Biochemist: The target is a bacterial RNA polymerase sigma-70 region 2 domain-containing protein, possibly just one domain of it, and the binder is a nanobody.

Target sequence: MAGHTDKEEKEFVQLLVTHQSVIRAYVISLLPGLAEAEDVIQNTNEVLWTKRESFELGTNFKAWALTTARFQVMALQQTLKKENRAPLDEDVFNLIAE

Starting design: QVQLQESGGGLVQPGGSLRLSCAASGRISSNYVSSWFRQAPGKEREFVAVAQLALGLTFYADSVQGRFTVSRDDAKNTVYLQMNSLKPEDTAVYYCAIENFASRDSSYIYWGQGTQVTVSA

Structure prediction before any mutation:
Amino acid sequence: MAGHTDKEEKEFVQLLVTHQSVIRAYVISLLPGLAEAEDVIQNTNEVLWTKRESFELGTNFKAWALTTARFQVMALQQTLKKENRAPLDEDVFNLIAE
Amino acid sequence: QVQLQESGGGLVQPGGSLRLSCAASGRISSNYVSSWFRQAPGKEREFVAVAQLALGLTFYADSVQGRFTVSRDDAKNTVYLQMNSLKPEDTAVYYCAIENFASRDSSYIYWGQGTQVTVSA
């Protein structure tokens, strides 16, 4: 039986809830003025919830969550490039911790 | 605490293949992010690939998409870059980097020393 205990699941929920504003701010900073930013925020939260058992409690939740968000931003930017609506900003690929 | 060592570089003909390895010593969380960059002489360092393989997330530069693949072997604590259909413009020193999330309040990035890939006729 894999997964979190009830205590661990409550800890994860608290981490997810308390990091919502930083996740939102991060996505908006990468996608300024784009209506699709709300979809990316929602998709990010869905991935974080769906994959919650892969998160090691006691490690850096903020970094894990923002990295997940960054991948969702990259997926959107790739879609926008294919639709010729925006060039891919390669600065997003300079993800090495800053 | 974590040290990275790349290997697997060398001289190869156009159209050939190489597999680069990035072996990590020390503790890494299961959710680390791995990246590959390359730098040719006189040029800026260039992004190649980034992956969070525990979540099945990968992303590749347009110049290598479809030719390069990132994978890992958790038992060996090693990340791989499989490079197929190599071209002379792939000639560079390749660096791996790992962003490790082992600490609750911080993350650290570790870089390898690089491995030379030369693609020439």

How does this design sit?

Structural biologist: All structures and changes in binding here are predicted, and none is measured. Numbering is sequential along each chain, not by an antibody scheme. The binder's Val50, Gln52, Leu57 and Phe59, in CDR2, gather around the target's helical Phe71 and Met74. Phe101, in CDR3, lies against the target's Ala63 and Trp64. CDR1 and CDR3 hydrogen-bond along the target's stretch from Ser54 to Asn60, while framework residues Phe47 and Trp111 meet the target's Phe93 and Ile96.

Biochemist: What happens with p.Glu99Asp and p.Ser103Lys, both in CDR3?

Structural biologist: The pair is predicted to be harmful. Originally, Glu99 grazes the target's Leu95, and Ser103 bonds backbone to backbone with the target's Asn60. The variant cannot be placed reliably, so there are no new contacts to explain the loss or single out an edit.

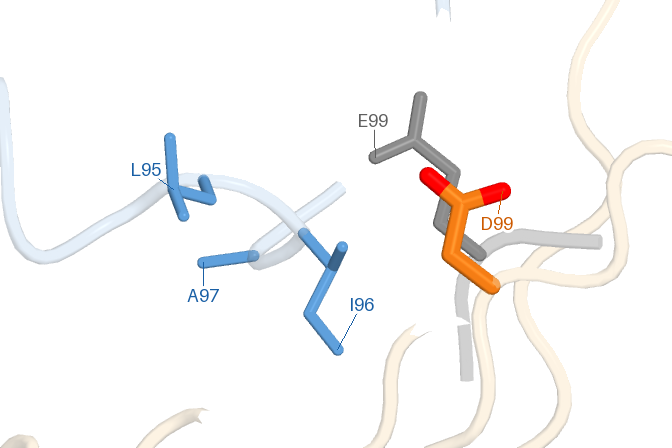
The p.Glu99Asp edit, with the old side chain in gray, the new one in orange, and target residues Leu95, Ile96 and Ala97 in blue. Throughout, dashed lines are the polar contacts of just the one model drawn; the text follows the consensus of the predictions, so the two can differ.

Biochemist: And p.Ser107Arg, further along CDR3?

Structural biologist: Predicted affinity is lower. Serine and arginine both just brush the target's Asn60 and Ala63, so the contacts don't explain it. Perhaps a long, charged side chain is awkward here without a partner.

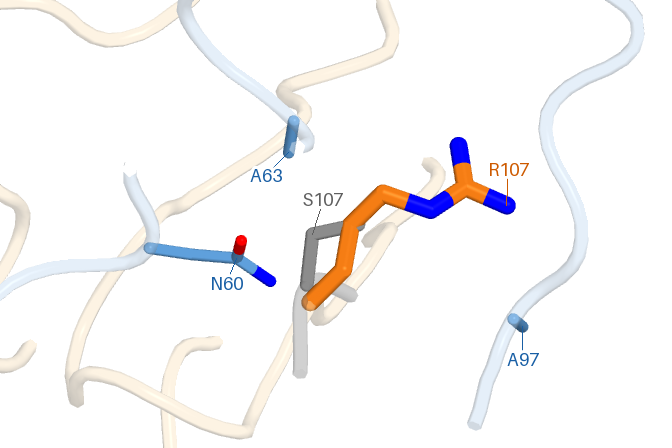
The p.Ser107Arg edit with target residues Asn60, Ala63 and Ala97.

Biochemist: What about p.Ser30Phe in CDR1?

Structural biologist: It is predicted to be harmless, with no real gain. The backbone hydrogen bond to the target's Glu56 survives, while the serine hydroxyl's bond gives way to ring packing on the same residue. The trade seems roughly even.

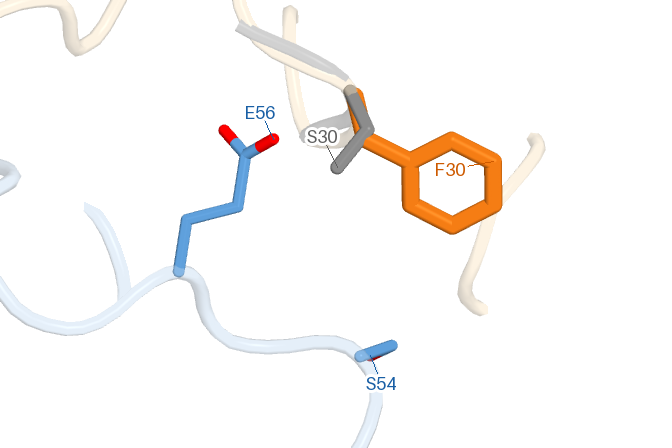
The p.Ser30Phe edit with target residues Ser54 and Glu56.

Biochemist: How does p.Arg27Tyr, in the same loop, compare?

Structural biologist: It is about level with the starting design by the score. Arg27 has no stable partner, whereas tyrosine hydrogen-bonds to the target's Glu56. The binder's Trp111 also leaves the target's Ile96, so an added bond need not mean a net gain.

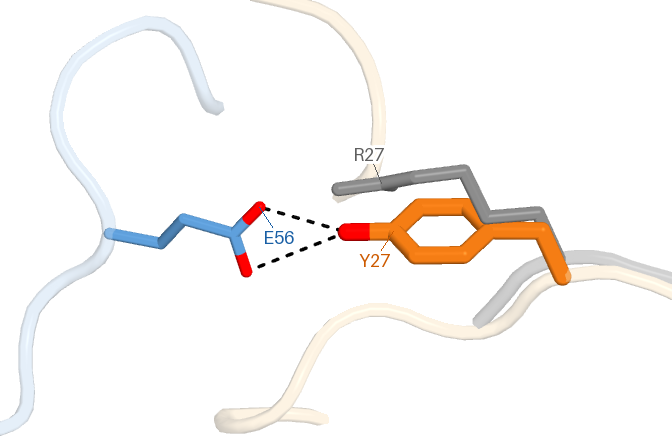
The p.Arg27Tyr edit with target residue Glu56.

Biochemist: What does p.Ile109Met do in CDR3?

Structural biologist: Predicted affinity is essentially unchanged. Either hydrophobic side chain only skims the target's Ile96. Elsewhere, the binder's Phe59 picks up the target's Phe71, and Trp111 loses the target's Ile96.

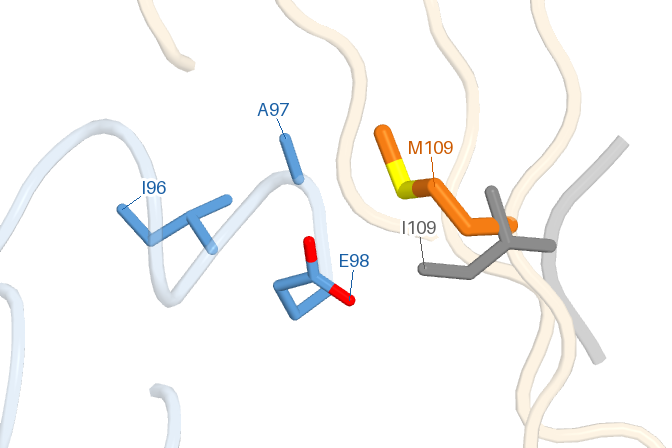
The p.Ile109Met edit with target residues Ile96, Ala97 and Glu98.

Biochemist: Suppose p.Ser29Tyr and p.Asn31Leu in CDR1 come with p.Ser107Asn.

Structural biologist: That variant is inferior by the score, and it has no dependable pose. In the current lead, both serines are peripheral, but Asn31 hydrogen-bonds to the target's Ser54 backbone and rests on its Trp64. Leucine's side chain cannot make that bond, a plausible cost, though any of the edits could be responsible.

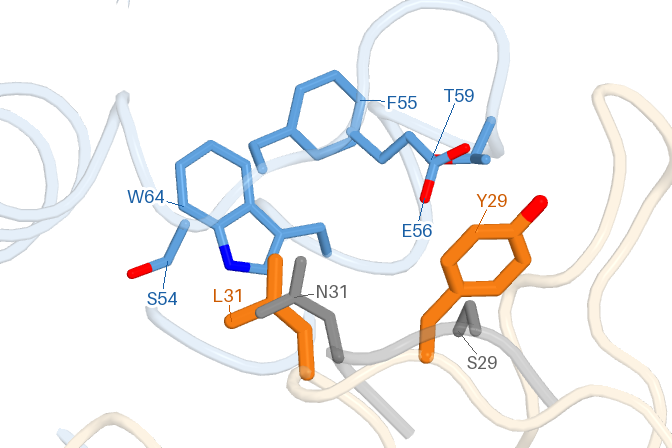
The p.Asn31Leu and p.Ser29Tyr edits with target residues Ser54, Phe55, Glu56, Thr59 and Trp64.

Biochemist: And p.Val50Phe and p.Phe59Met in CDR2, with p.Phe101Asn in CDR3?

Structural biologist: Together they are predicted to be harmful, although contacts spread. Phe50 keeps the target's Phe71 and Met74 and adds Phe93 and Leu95. Met59 gives up the target's Phe93 but gains Phe71 and Ala75. Asn101 adds a backbone bond with the target's Asn60 but loses Trp64. Removing that aromatic pairing may outweigh the additions, but it isn't tested alone.

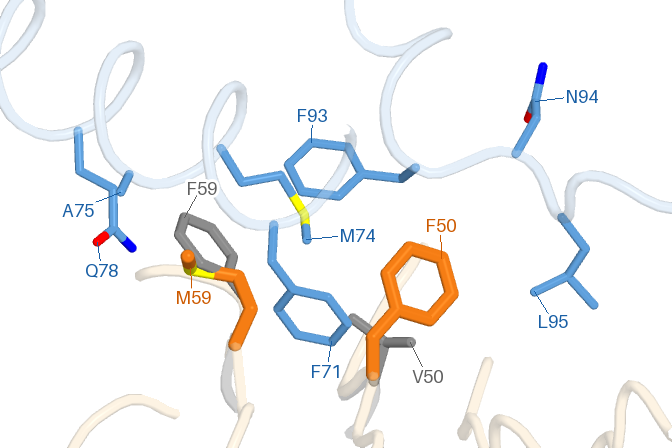
The p.Phe59Met and p.Val50Phe edits with target residues Phe71, Met74, Ala75, Gln78, Phe93, Asn94 and Leu95.

Biochemist: What about p.Arg27Lys and p.Ser29Ala in CDR1, plus p.Ala102Ile in CDR3?

Structural biologist: This variant is inferior by the score, for no clear reason in the contacts. Position 27 still has no stable partner, and positions 29 and 102 stay at the fringe of the target's Glu56 to Thr59 loop. The shifts at the binder's Phe59 and Trp111 match those with p.Ile109Met, which made no difference.

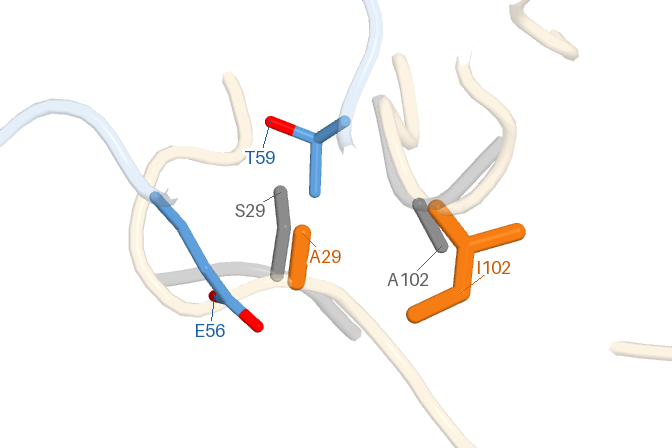
The p.Ser29Ala and p.Ala102Ile edits with target residues Glu56 and Thr59.

Biochemist: How does p.Leu57Met fare in CDR2?

Structural biologist: It is predicted to be harmless, leaving the current lead in place. Methionine lies against the target's Phe71 as leucine does, suggesting that either greasy side chain serves. The binder's Phe59 gains some packing, while Arg104 loses a backbone bond and Trp111 its hold on the target's Ile96.

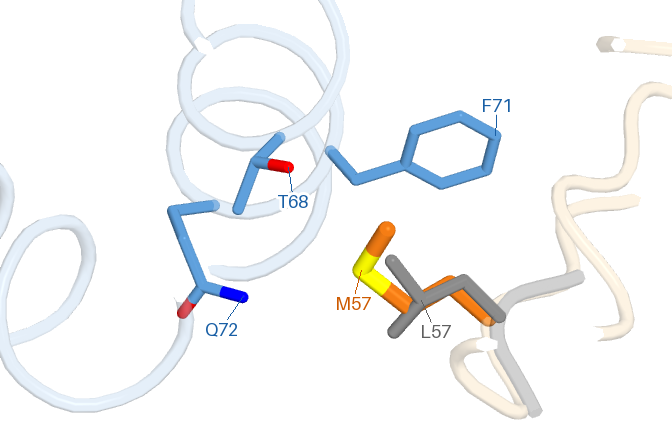
The p.Leu57Met edit with target residues Thr68, Phe71 and Gln72.

Biochemist: And p.Gln52Met, also in CDR2?

Structural biologist: That is predicted to be helpful, and the variant becomes the current lead. Glutamine packs only against the target's Phe71, while methionine also reaches Trp64 and Thr67. A flexible, nonpolar side chain probably suits this helix face better than an amide that wants hydrogen-bond partners. The binder's Ser30 also swaps its side-chain bond to the target's Glu56 for one to the Ser54 backbone.

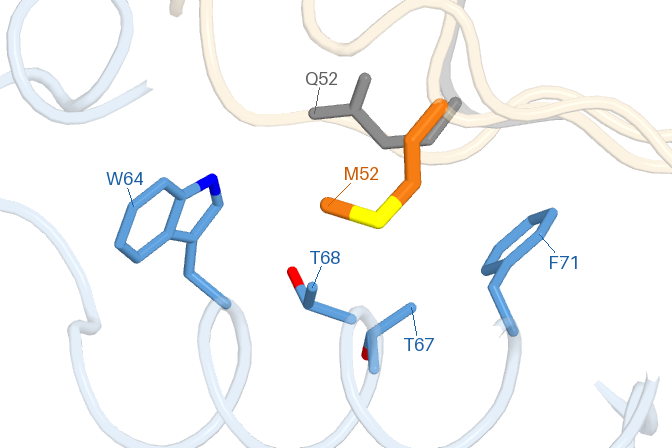
The p.Gln52Met edit with target residues Trp64, Thr67, Thr68 and Phe71.

Biochemist: With Met52 in place, what comes of p.Arg27Lys, p.Ala51Ile and p.Arg104Lys, one in each CDR?

Structural biologist: Predicted affinity is much lower, and no trustworthy pose emerges. In the current lead, Arg27 now forms a salt bridge with the target's Glu56, and Arg104 forms one with Glu11 while lying on Gly58. Lysine keeps the charge but lacks arginine's broad, flat end. Ala51 hardly meets the target's Phe71, and isoleucine might crowd CDR2 itself. These possibilities can't be separated.

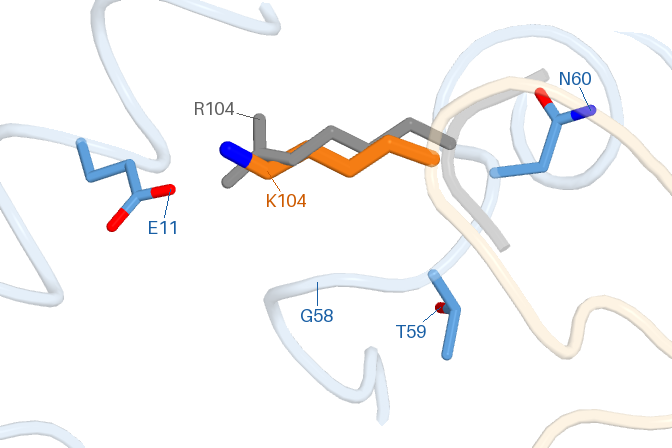
The p.Arg104Lys edit with target residues Glu11, Gly58, Thr59 and Asn60.

Biochemist: What about p.Arg27Trp with p.Ser29Tyr in CDR1?

Structural biologist: The combination is predicted to be harmful. Trp27 loses the salt bridge to the target's Glu56 and finds no replacement, while Tyr29 packs on Glu56, which serine only grazes. The binder's Ile109 also slips off the target's Ala97. Two bulky rings may suit this polar edge poorly.

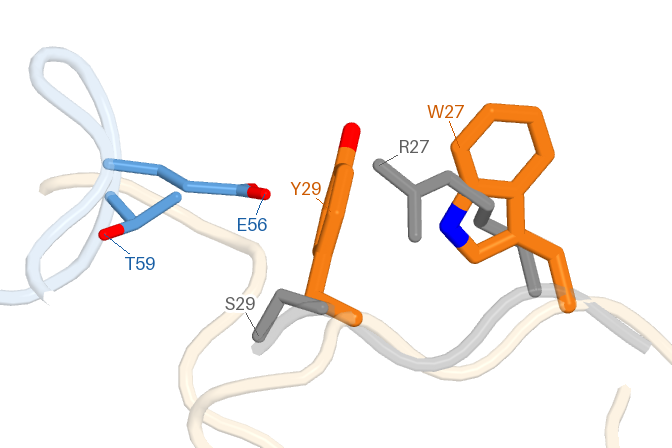
The p.Ser29Tyr and p.Arg27Trp edits with target residues Glu56 and Thr59.

Biochemist: And p.Leu55Tyr in CDR2 with p.Arg104Tyr in CDR3?

Structural biologist: That is far inferior by the score. Tyr55 keeps leucine's packing on the target's Lys51 and Trp64, adding Val47 and a hydrogen bond to Trp64. But Tyr104 loses the salt bridge to the target's Glu11 and the backbone bond to Gly58. The binder's Ser103 and Ser106 also lose their bonds to the target's Asn60. That loosening of CDR3 is the likelier cause, though neither edit is isolated.

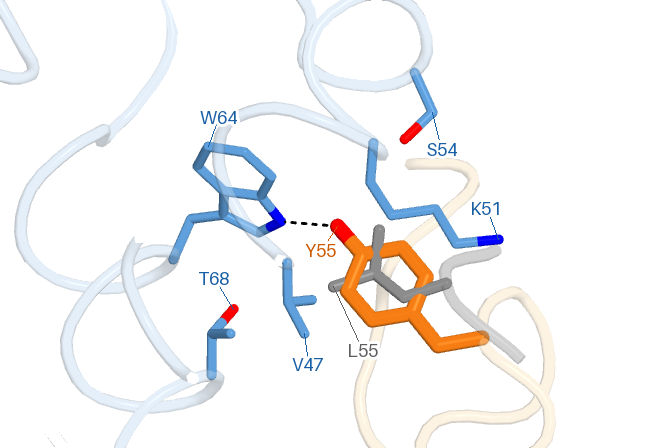
The p.Leu55Tyr edit with target residues Val47, Lys51, Ser54, Trp64 and Thr68.

Biochemist: How about p.Leu55Glu, with p.Glu99Arg and p.Ile109Ser in CDR3?

Structural biologist: Predicted affinity is higher, and all three carry forward into the current lead. Glu55 keeps the target's Lys51 and Trp64, adds Val47, and hydrogen-bonds to Ser54 and Trp64. Its negative charge may also suit the nearby lysine. Arg99 bonds to the backbone of the target's Leu95, which glutamate only grazes, and packs on Ile96. Ser109 gives up the target's Ala97 but bonds to the Ile96 backbone. Unlike the old side chains, both can donate hydrogen bonds to backbone carbonyls.

The binder's Phe37, Arg45 and Phe47 also gain packing on the target's Val92, Phe93 and Pro87, respectively, although Met52 loses the target's Trp64 and Asp62 its salt bridge to Lys81. The credit belongs to the set.

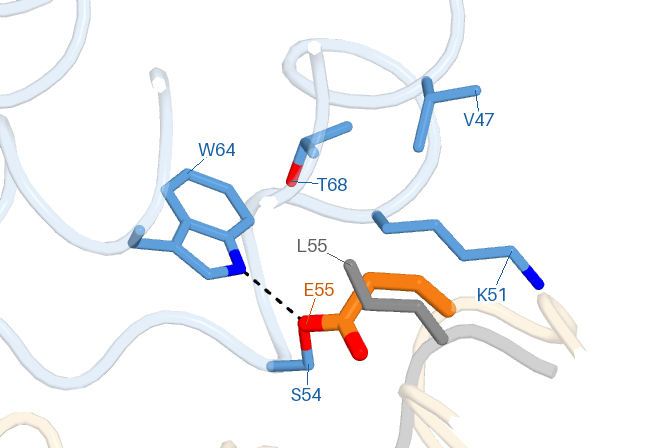
The p.Leu55Glu edit with target residues Val47, Lys51, Ser54, Trp64 and Thr68.

Biochemist: What happens with p.Ala51Val and p.Leu57Ala in CDR2?

Structural biologist: They are predicted to be very harmful, and the pose becomes uncertain. In the current lead, Leu57 covers the target's Phe71, which alanine is probably too short to do. Position 51 scarcely reaches that ring, but both variants with a branched residue there fare badly, so crowding is also possible.

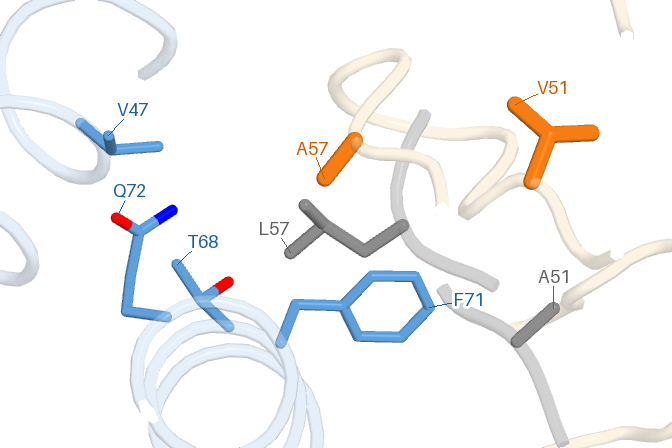
The p.Leu57Ala and p.Ala51Val edits with target residues Val47, Thr68, Phe71 and Gln72.

Biochemist: And p.Arg27His in CDR1 with p.Ser107Thr in CDR3?

Structural biologist: This variant is superior by the score and becomes the current lead. His27 only brushes the target's Glu56, giving up the salt bridge. Thr107 lightly touches the target's Asn60 and Glu98, as serine does, plus Ala63. These contacts don't explain the gain, but they suggest that the salt bridge is dispensable.

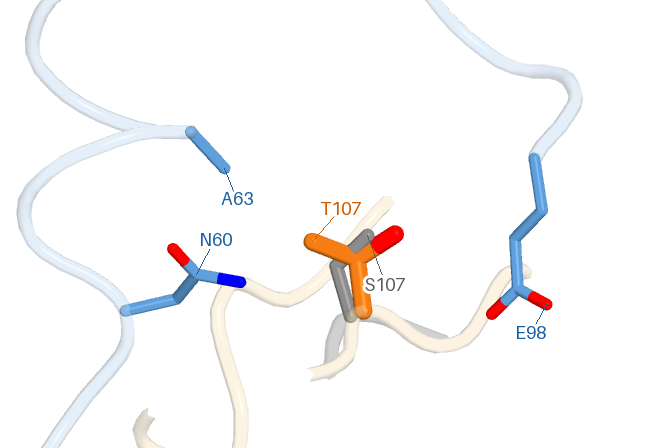
The p.Ser107Thr edit with target residues Asn60, Ala63 and Glu98.

Biochemist: Which design is best overall?

Structural biologist: That one, carrying p.Arg27His, p.Gln52Met, p.Leu55Glu, p.Glu99Arg, p.Ser107Thr and p.Ile109Ser. Its predicted affinity is much higher than the starting design's, and its interface is modelled with confidence.

Final design: QVQLQESGGGLVQPGGSLRLSCAASGHISSNYVSSWFRQAPGKEREFVAVAMLAEGLTFYADSVQGRFTVSRDDAKNTVYLQMNSLKPEDTAVYYCAIRNFASRDSTYSYWGQGTQVTVSA

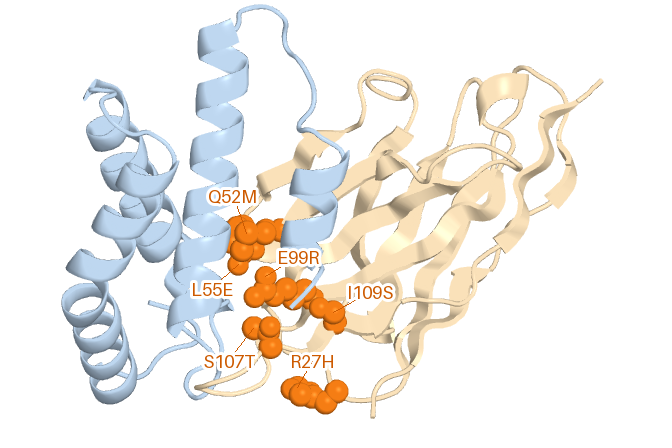
The whole final complex, with the target in pale blue, the binder in pale orange, and side chains that differ from the start as orange spheres.

Biochemist: So what does this target want from a binder?

Structural biologist: The predictions favor hydrophobic cover for the target's Phe71 and its helix, from the binder's Val50, Met52, Leu57 and Phe59. Met52 is the only gain traced to a single edit. Around the target's Trp64, they favor the aromatic Phe101 alongside hydrogen-bonding Asn31 and Glu55. The target's Asn60 takes backbone bonds from CDR3. Its Leu95 and Ile96 backbone suits donors such as the binder's Arg99 and Ser109, while framework residues Phe37, Phe47 and Trp111 pack along the target's Ala86 to Ile96 stretch, and Arg45 pairs with its Asp89.

The predictions disfavor arginine at binder position 107. More tentatively, since the edits come in groups, they argue against replacing Asn31, Phe101 or Arg104, enlarging Ala51, shrinking Leu57, or putting bulky rings at both 27 and 29. Extra contacts alone are no guide, and the favored designs add them while keeping the target's Phe71 covered and CDR3 bonded to its Asn60.